An antibody Fv against bacterial molybdopterin converting factor subunit 1

A helix-borne arginine stands out in a site otherwise built from the strands and loops of the target, bacterial molybdopterin converting factor subunit 1. The binder is an antibody Fv with a heavy chain (HC) and a light chain (LC). All structures and binding changes described here come from computation, with nothing measured at the bench.

Target sequence: MKTVTIRYFAVLRERRGLAVEQKTTSCETVRELVDTLIAEHRLGLPSALIRVAIDHEFVDPADPLQEGSELVLIPPVAGG

Starting design: VH: QVQLQESGPGLVKPSQTLSLTCSFSGFSVSTKLQEWGWIRQPSGKGLEWLAYIYNEDIPEYNPSLKSRLTISKDTSKNQVSLKITSVTAADTAVYFCARGLSGTFDYWGQGTLVTVSS VL: DIQMTQSTSSLSASVGDRVTITCRASQRVGNYLAWYQQKPGKAVKLLIYYANKLGSGVPSRFSGSGSGTDYTLTISSLQQEDFATYFCQQDRYHPPTFGQGTKLEIK

Computed backbone of the complex, before any changes:
Amino acid sequence: MKTVTIRYFAVLRERRGLAVEQKTTSCETVRELVDTLIAEHRLGLPSALIRVAIDHEFVDPADPLQEGSELVLIPPVAGG
Amino acid sequence: QVQLQESGPGLVKPSQTLSLTCSFSGFSVSTKLQEWGWIRQPSGKGLEWLAYIYNEDIPEYNPSLKSRLTISKDTSKNQVSLKITSVTAADTAVYFCARGLSGTFDYWGQGTLVTVSS
Amino acid sequence: DIQMTQSTSSLSASVGDRVTITCRASQRVGNYLAWYQQKPGKAVKLLIYYANKLGSGVPSRFSGSGSGTDYTLTISSLQQEDFATYFCQQDRYHPPTFGQGTKLEIK
């Protein structure tokens, strides 16, 4: 189990209803975590359209999920 | 070191569009994500977040104002701009630009006063 | 929107005093709470982030505490330069929102 911080931007923030949260998860990759969040919170976008940044750098969805990391979830350009 | 400076019109008439520009320096532009925001403060009142824009040109707006706001970034000029349409006296405020970092604003400009008056 | 309430709009104190400024959120914001210092005509300064972490270059006399809905900013020994207005801000919920401010004045 890992505890990570998840920060939501744009439409993801609107749909989640939170800008930031902590999550304890058994997910092993960034992609697994994003898929889990979409399903759990009904975020309404396929994971292929969501980019993830850690430490201000975009990461590969196959990258391992690390304890204590902060993941920023970035959707495609959102309208108003 | 980070520096931000607002530029605005000073005075705007009701129903017009207010345009603001923030010029910034002191950043590494090549590898890091940066968030840019606008916050305002009416005289003697609290701060109100208006908008921010992410490096990938992803805008976010205060839901109560979003129909009137447009934020944009010009990376070649190191500038972020905000437009507010259909202004009224309620839009009279000091306008600050700020850099956001993980939900907080760690660098702010000195602010520029905009008065909406006939 | 999450309302941030600073119940004291102004507070008088003397140099050397220990000062506390309070902030209450209308619902739980966890550690996603910041404090700012504002002086007229000056850039706003980030003092505290994540409820209790010192911002860059901020003197150690400043500290933040609290969780859930109730938060405090403490100045352990007030200095002349600390007379300013102080705002709390939450970023757990969209949009980020600020308290209305507490003005710290010389007694």

Numbering runs sequentially along each chain, without an antibody scheme. Binder residues are marked HC or LC, and unmarked residues belong to the target. Each candidate is made from and compared with the working design, the best so far, which is initially the starting design.

(1) If the binder undergoes LC R92K, its complex with the target is predicted to form about as readily. In CDR-L3, LC Arg92 makes a main-chain hydrogen bond with Ala19 and rests against Val20. Lysine, also long and cationic, keeps both contacts and adds hydrogen bonds to the Val20 backbone, while HC Leu33 loses one to His56. The edit is not retained.

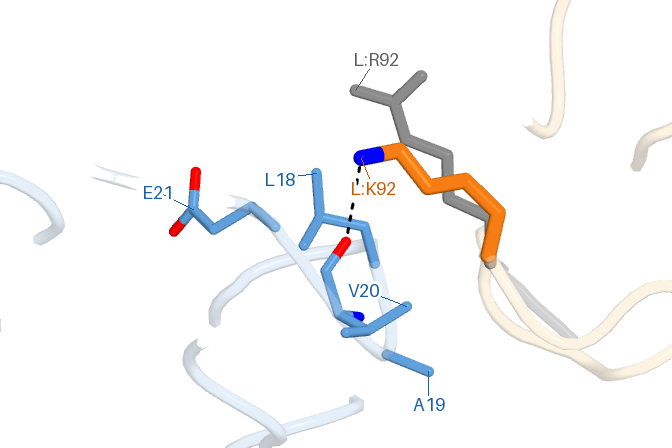
LC R92K beside Leu18, Ala19, Val20 and Glu21, with the old side chain gray, the new one orange and target residues blue. The close-ups each come from a single predicted structure, whose polar contacts are dashed; only those that persist from model to model count as bonds in the text.

(2) If HC Y54D goes ahead, the working design is expected to remain the better binder. HC Tyr54 in CDR-H2 lies against Phe9 and Ile74, whereas the aspartate variant cannot be placed reliably on the target. A short, charged side chain probably makes a poor partner for these nonpolar residues.

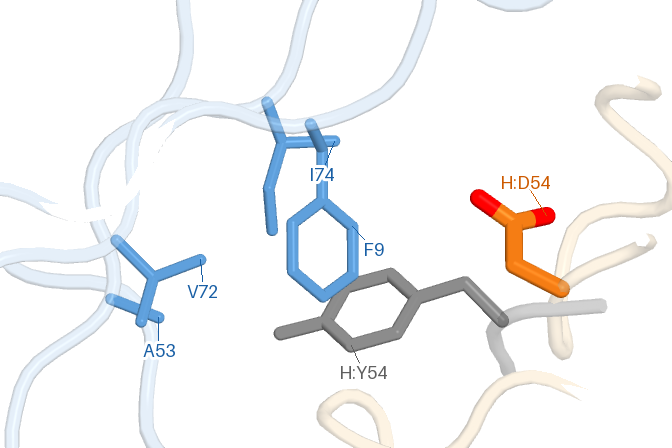
HC Y54D with Phe9, Ala53, Val72 and Ile74.

(3) With HC P59S and LC R92S, predicted binding comes out weaker than for the working design. HC Pro59 in CDR-H2 has no stable target contact, while LC Arg92 engages Ala19 and Val20. The candidate yields no dependable model of the complex. A looser loop or reduced cover of Val20 could be responsible, but the edits cannot be judged separately, and both are dropped.

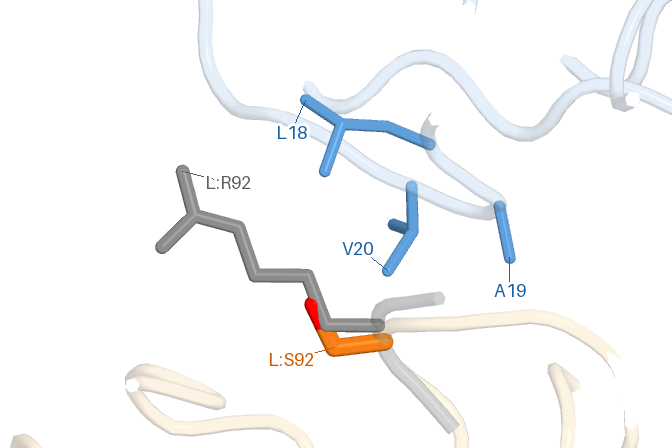
LC R92S with Leu18, Ala19 and Val20.

(4) If the binder undergoes HC L33G, the complex is predicted to form less readily. HC Leu33 in CDR-H1 hydrogen-bonds to His56 through its backbone and nestles against His56 and Phe58. With glycine, the bound arrangement becomes uncertain. Removing the side chain plausibly costs both packing and the backbone restraint that supports those bonds, and leucine stays.

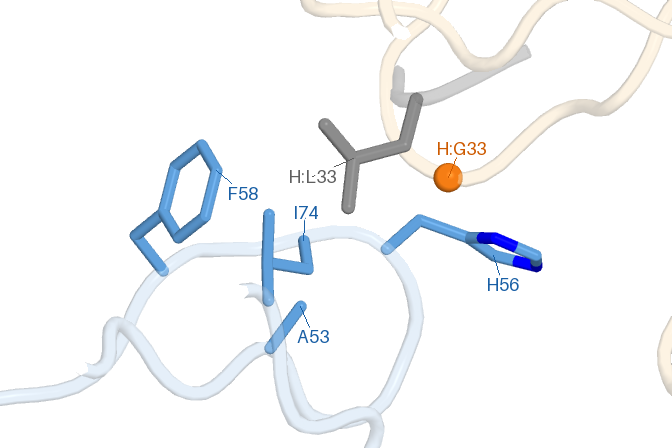
HC L33G with Ala53, His56, Phe58 and Ile74.

(5) If LC Y32F goes ahead, the working design is predicted to be outperformed by a wide margin. LC Tyr32 in CDR-L1 contacts only Val20, but phenylalanine spans the strand residues Thr5, Val20 and Glu21. Without a hydroxyl that needs water or a bonding partner, the ring may settle more fully onto this surface. Elsewhere, HC Leu33 gains contact with Glu57, HC Leu101 leaves His56, and LC Arg92 stops resting on Val20. This candidate becomes the working design.

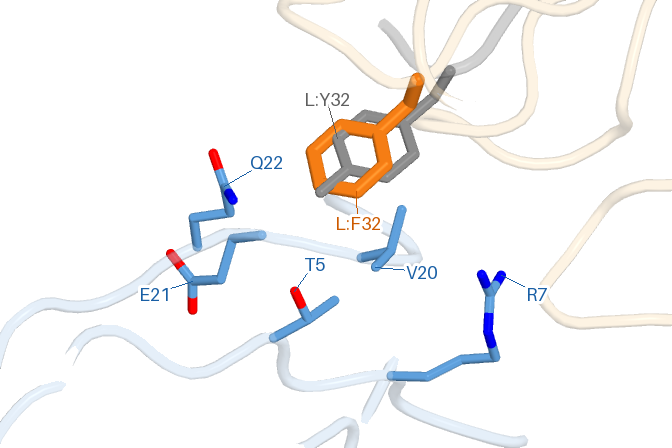
LC Y32F with Thr5, Arg7, Val20, Glu21 and Gln22.

(6) With HC K32I and HC L33F, computed binding comes out far weaker. In CDR-H1, HC Ile32 keeps the lysine's contacts with His56 and Glu57 and adds Phe58. HC Phe33 still touches His56 but loses the backbone hydrogen bonds to it, and reaches across to Phe9, Ala53, Val72 and Ile74. Meanwhile HC Tyr54 loses Ile74, and HC Ile58 loses Phe9 and Ile74. The new ring may compete with CDR-H2 for one patch, although neither edit is tested alone. Both are discarded.

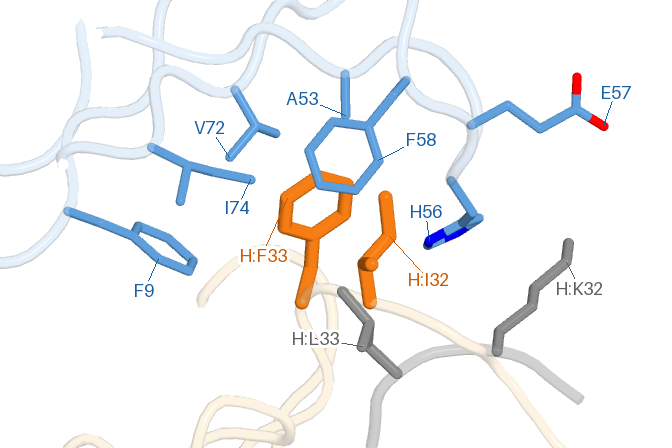
HC K32I and HC L33F near Phe9, His56, Glu57, Phe58 and Ile74, with the old binder laid onto the new pose.

(7) If the binder undergoes LC D91Y, the complex is expected to form more readily. LC Asp91 in CDR-L3 makes a salt bridge with Arg7, whereas tyrosine only grazes Ala19 and Val20. These local contacts do not explain the gain. A new hydrogen bond from LC Tyr50 in CDR-L2 to Gln22 suggests that the effect may be indirect. The edit is carried forward.

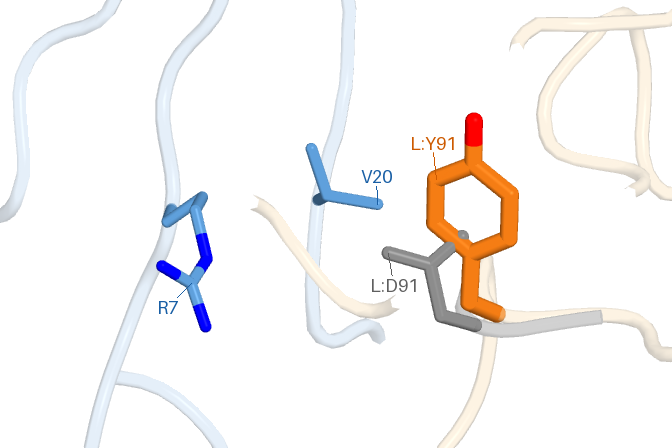
LC D91Y with Arg7 and Val20.

(8) If HC Y52N and LC R92Y go ahead, the working design is predicted to be surpassed as a binder. HC Tyr52 in CDR-H2 at this stage hydrogen-bonds to Arg7 and touches Phe9, and asparagine makes no lasting contact in its place. LC Tyr92 keeps the main-chain bond to Ala19, gives up one to Val20, and lies across Leu18, Val20 and Glu21. LC Tyr50 also packs against Gln22. Broader LC packing may outweigh the HC losses, but neither edit can be credited alone. Both enter the working design.

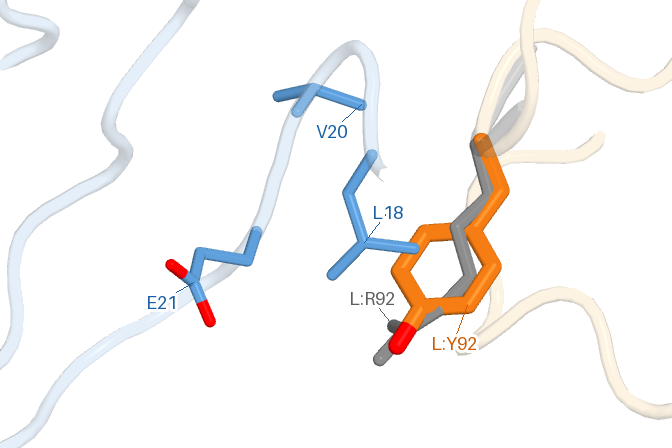
LC R92Y with Leu18, Val20 and Glu21.

(9) With LC H94F, modelled binding comes out about equal to that of the working design. Histidine and phenylalanine at this CDR-L3 position both lean on Arg13, which suggests that either flat ring serves. LC His94 is kept.

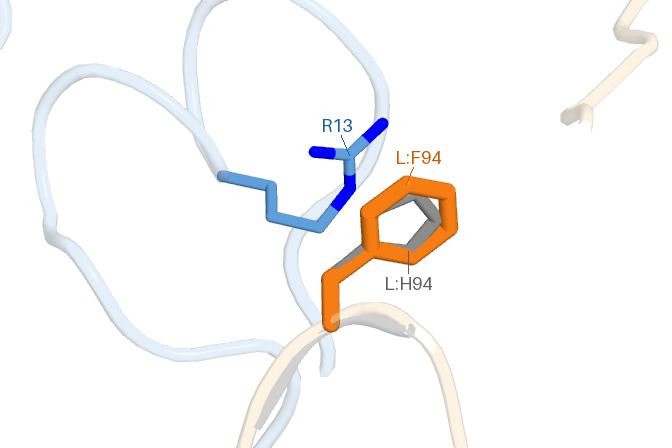
LC H94F with Arg13.

(10) If the binder undergoes LC F32L, the complex is predicted to form far less readily. LC Phe32 covers Thr5, Val20 and Glu21, and no reliable placement emerges with leucine. Nonpolar character alone seems insufficient, perhaps because a branched side chain cannot reproduce the flat face of the ring. The edit is rejected.

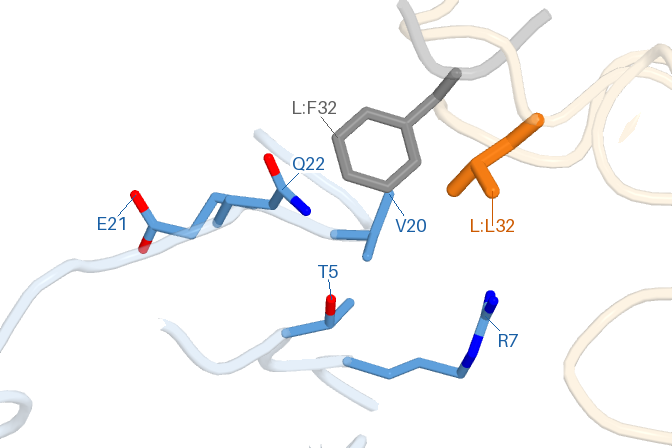
LC F32L with Thr5, Arg7, Val20, Glu21 and Gln22.

(11) If HC D57F goes ahead, the working design is expected to be roughly matched. HC Asp57 in CDR-H2 only brushes Ala78 and Gly79, and phenylalanine makes similarly faint contact with Phe58, Ile74 and Val77. The position appears too peripheral for either side chain to contribute much, and aspartate remains.

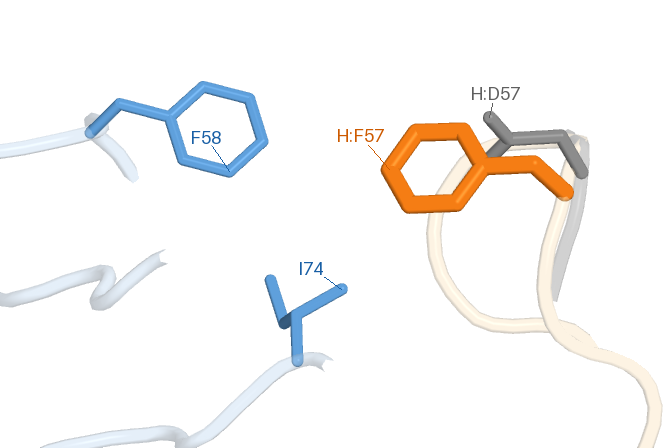
HC D57F with Phe58 and Ile74.

(12) With HC Y54D, now made in the current working design, predicted binding comes out far weaker. HC Tyr54 covers Phe9, Val72 and Ile74, while aspartate scarcely reaches Phe9. HC Ile58 also loses Phe9 and Ile74. HC Leu33 trades Glu57 for Val72 and Ile74, and HC Lys32 picks up Glu57, evidently without compensating. As in candidate 2, the patch seems to favor a large, mostly nonpolar partner over a carboxylate. Tyrosine stays.

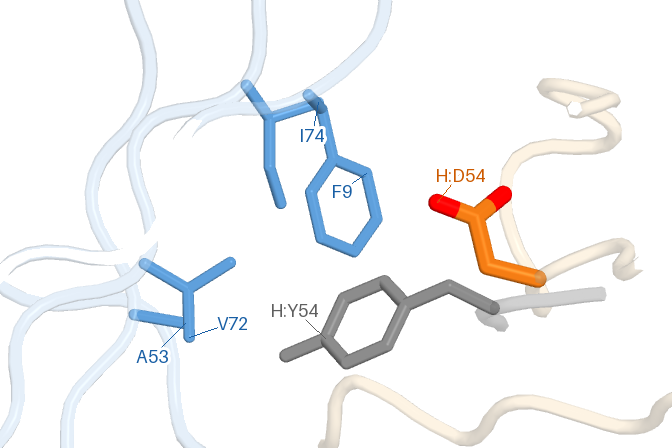
HC Y54D beside Phe9, Ala53, Val72 and Ile74.

(13) If the binder undergoes HC E60V, the complex is expected to form much less readily. HC Glu60 in CDR-H2 touches Phe9, hydrogen-bonds to the Ala10 backbone and forms a salt bridge with Arg13, the helix-borne arginine. Valine contacts Phe9 and Arg13 but can make neither polar interaction, and the binder shifts on the target. The carboxylate probably helps fix the orientation of the Fv, and it is retained.

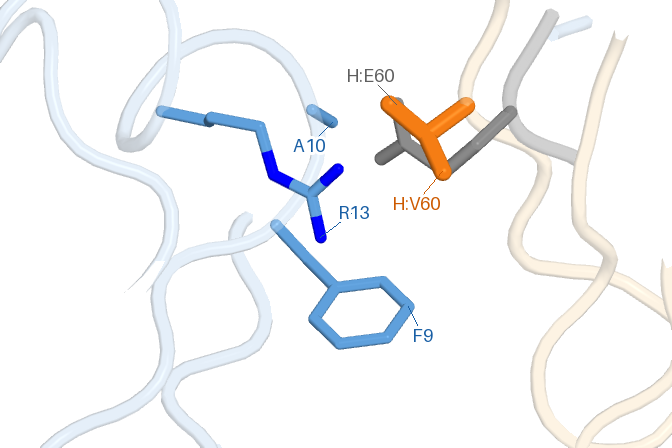
HC E60V with Phe9, Ala10 and Arg13.

(14) If HC N55G and HC G103S go ahead, the candidate is predicted to bind about as well as the working design. HC position 55 in CDR-H2 has no persistent target contact with either residue. In CDR-H3, HC Gly103 hardly meets Arg7, whereas serine hydrogen-bonds to it. That bond may merely replace bonds to water, or the other edit may offset it. Neither is carried forward.

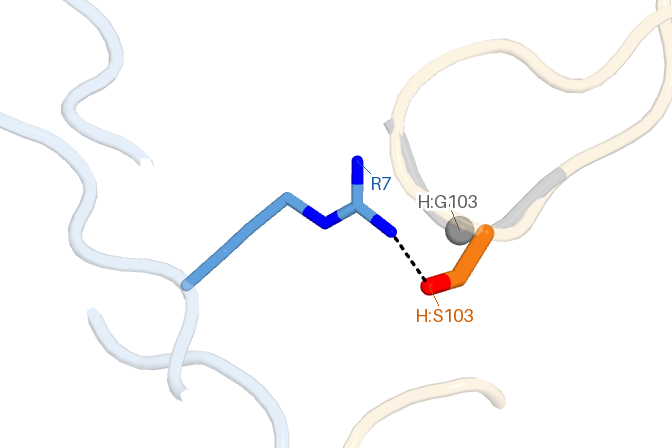
HC G103S with Arg7.

(15) With LC F32W, computed binding comes out weaker than for the working design. Tryptophan keeps Val20 and Glu21 but exchanges Thr5 for Gln22. LC Tyr50 loses its packing against Gln22, as does LC Tyr92 against Glu21. The larger ring appears to crowd its aromatic neighbors, and it is not adopted.

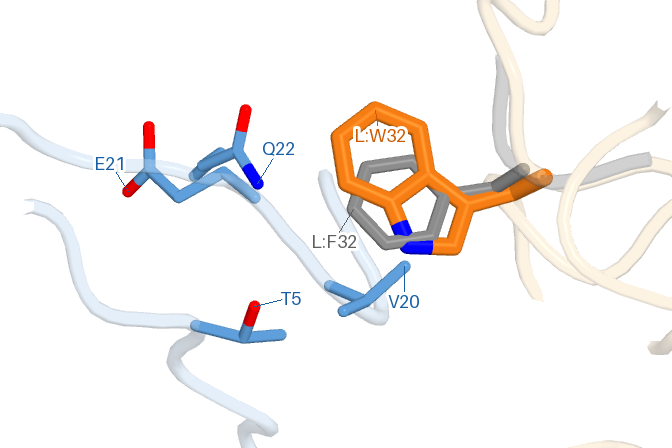
LC F32W with Thr5, Val20, Glu21 and Gln22.

(16) If the binder undergoes LC F32K, the complex is predicted to form far less readily. Lysine could in principle pair with Glu21, but the candidate has no trustworthy bound structure. Loss of the ring that spans Thr5, Val20 and Glu21 is the likely cause, as with leucine. The working design is unchanged.

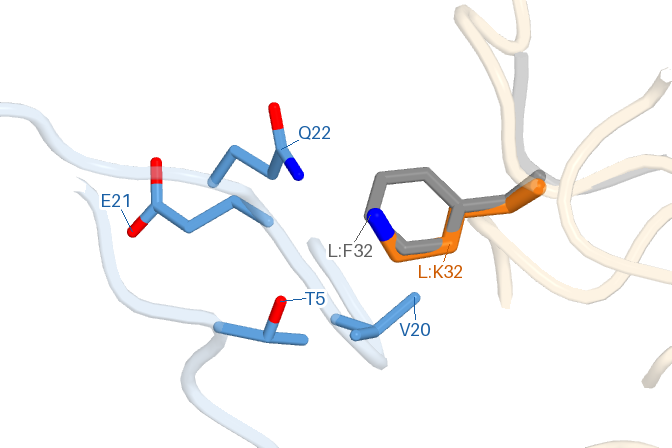
LC F32K with Thr5, Val20, Glu21 and Gln22, the variant laid onto the earlier design's pose.

The best design overall is candidate 8, which carries LC Y32F, LC D91Y, LC R92Y and HC Y52N. Its interface is modelled with confidence, and its predicted binding is far stronger than that of the starting design.

Final design: VH: QVQLQESGPGLVKPSQTLSLTCSFSGFSVSTKLQEWGWIRQPSGKGLEWLANIYNEDIPEYNPSLKSRLTISKDTSKNQVSLKITSVTAADTAVYFCARGLSGTFDYWGQGTLVTVSS VL: DIQMTQSTSSLSASVGDRVTITCRASQRVGNFLAWYQQKPGKAVKLLIYYANKLGSGVPSRFSGSGSGTDYTLTISSLQQEDFATYFCQQYYYHPPTFGQGTKLEIK

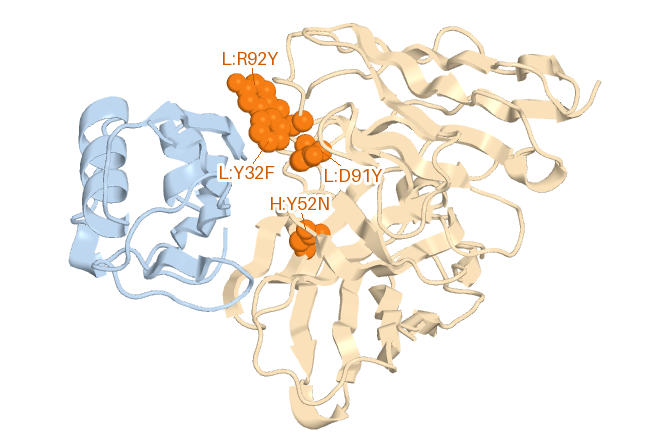
The whole final complex, with the target pale blue, the binder pale orange and side chains that differ from the start as orange spheres.

On the LC side, the predictions favor aromatic cover of Thr5 and the stretch from Leu18 to Gln22. LC position 32 is especially selective: phenylalanine ranks above tryptophan and far above tyrosine, leucine and lysine. Around it, LC Tyr50 meets Gln22, LC Tyr93 meets Leu18, and LC Tyr92 combines packing with a main-chain bond to Ala19, although its benefit is seen only together with HC Y52N. Tyrosine is preferred to aspartate at LC position 91 despite the lost salt bridge, and in the final design Arg7 pairs with HC Glu35.

On the HC side, the predictions favor leucine at position 33, with its backbone bonded to His56, and bulky, largely nonpolar residues at positions 54 and 58 over the patch formed by Phe9, Val72 and Ile74. They also favor glutamate at HC position 60, facing Arg13 and the Ala10 backbone. The edits tried at HC positions 55, 57 and 103 and LC position 94 make little difference. The changes to avoid are a small acid on the nonpolar patch, loss of the HC Glu60 carboxylate, disruption of the CDR-H1 bonds to His56, and a nonaromatic, hydroxylated or oversized replacement for LC Phe32.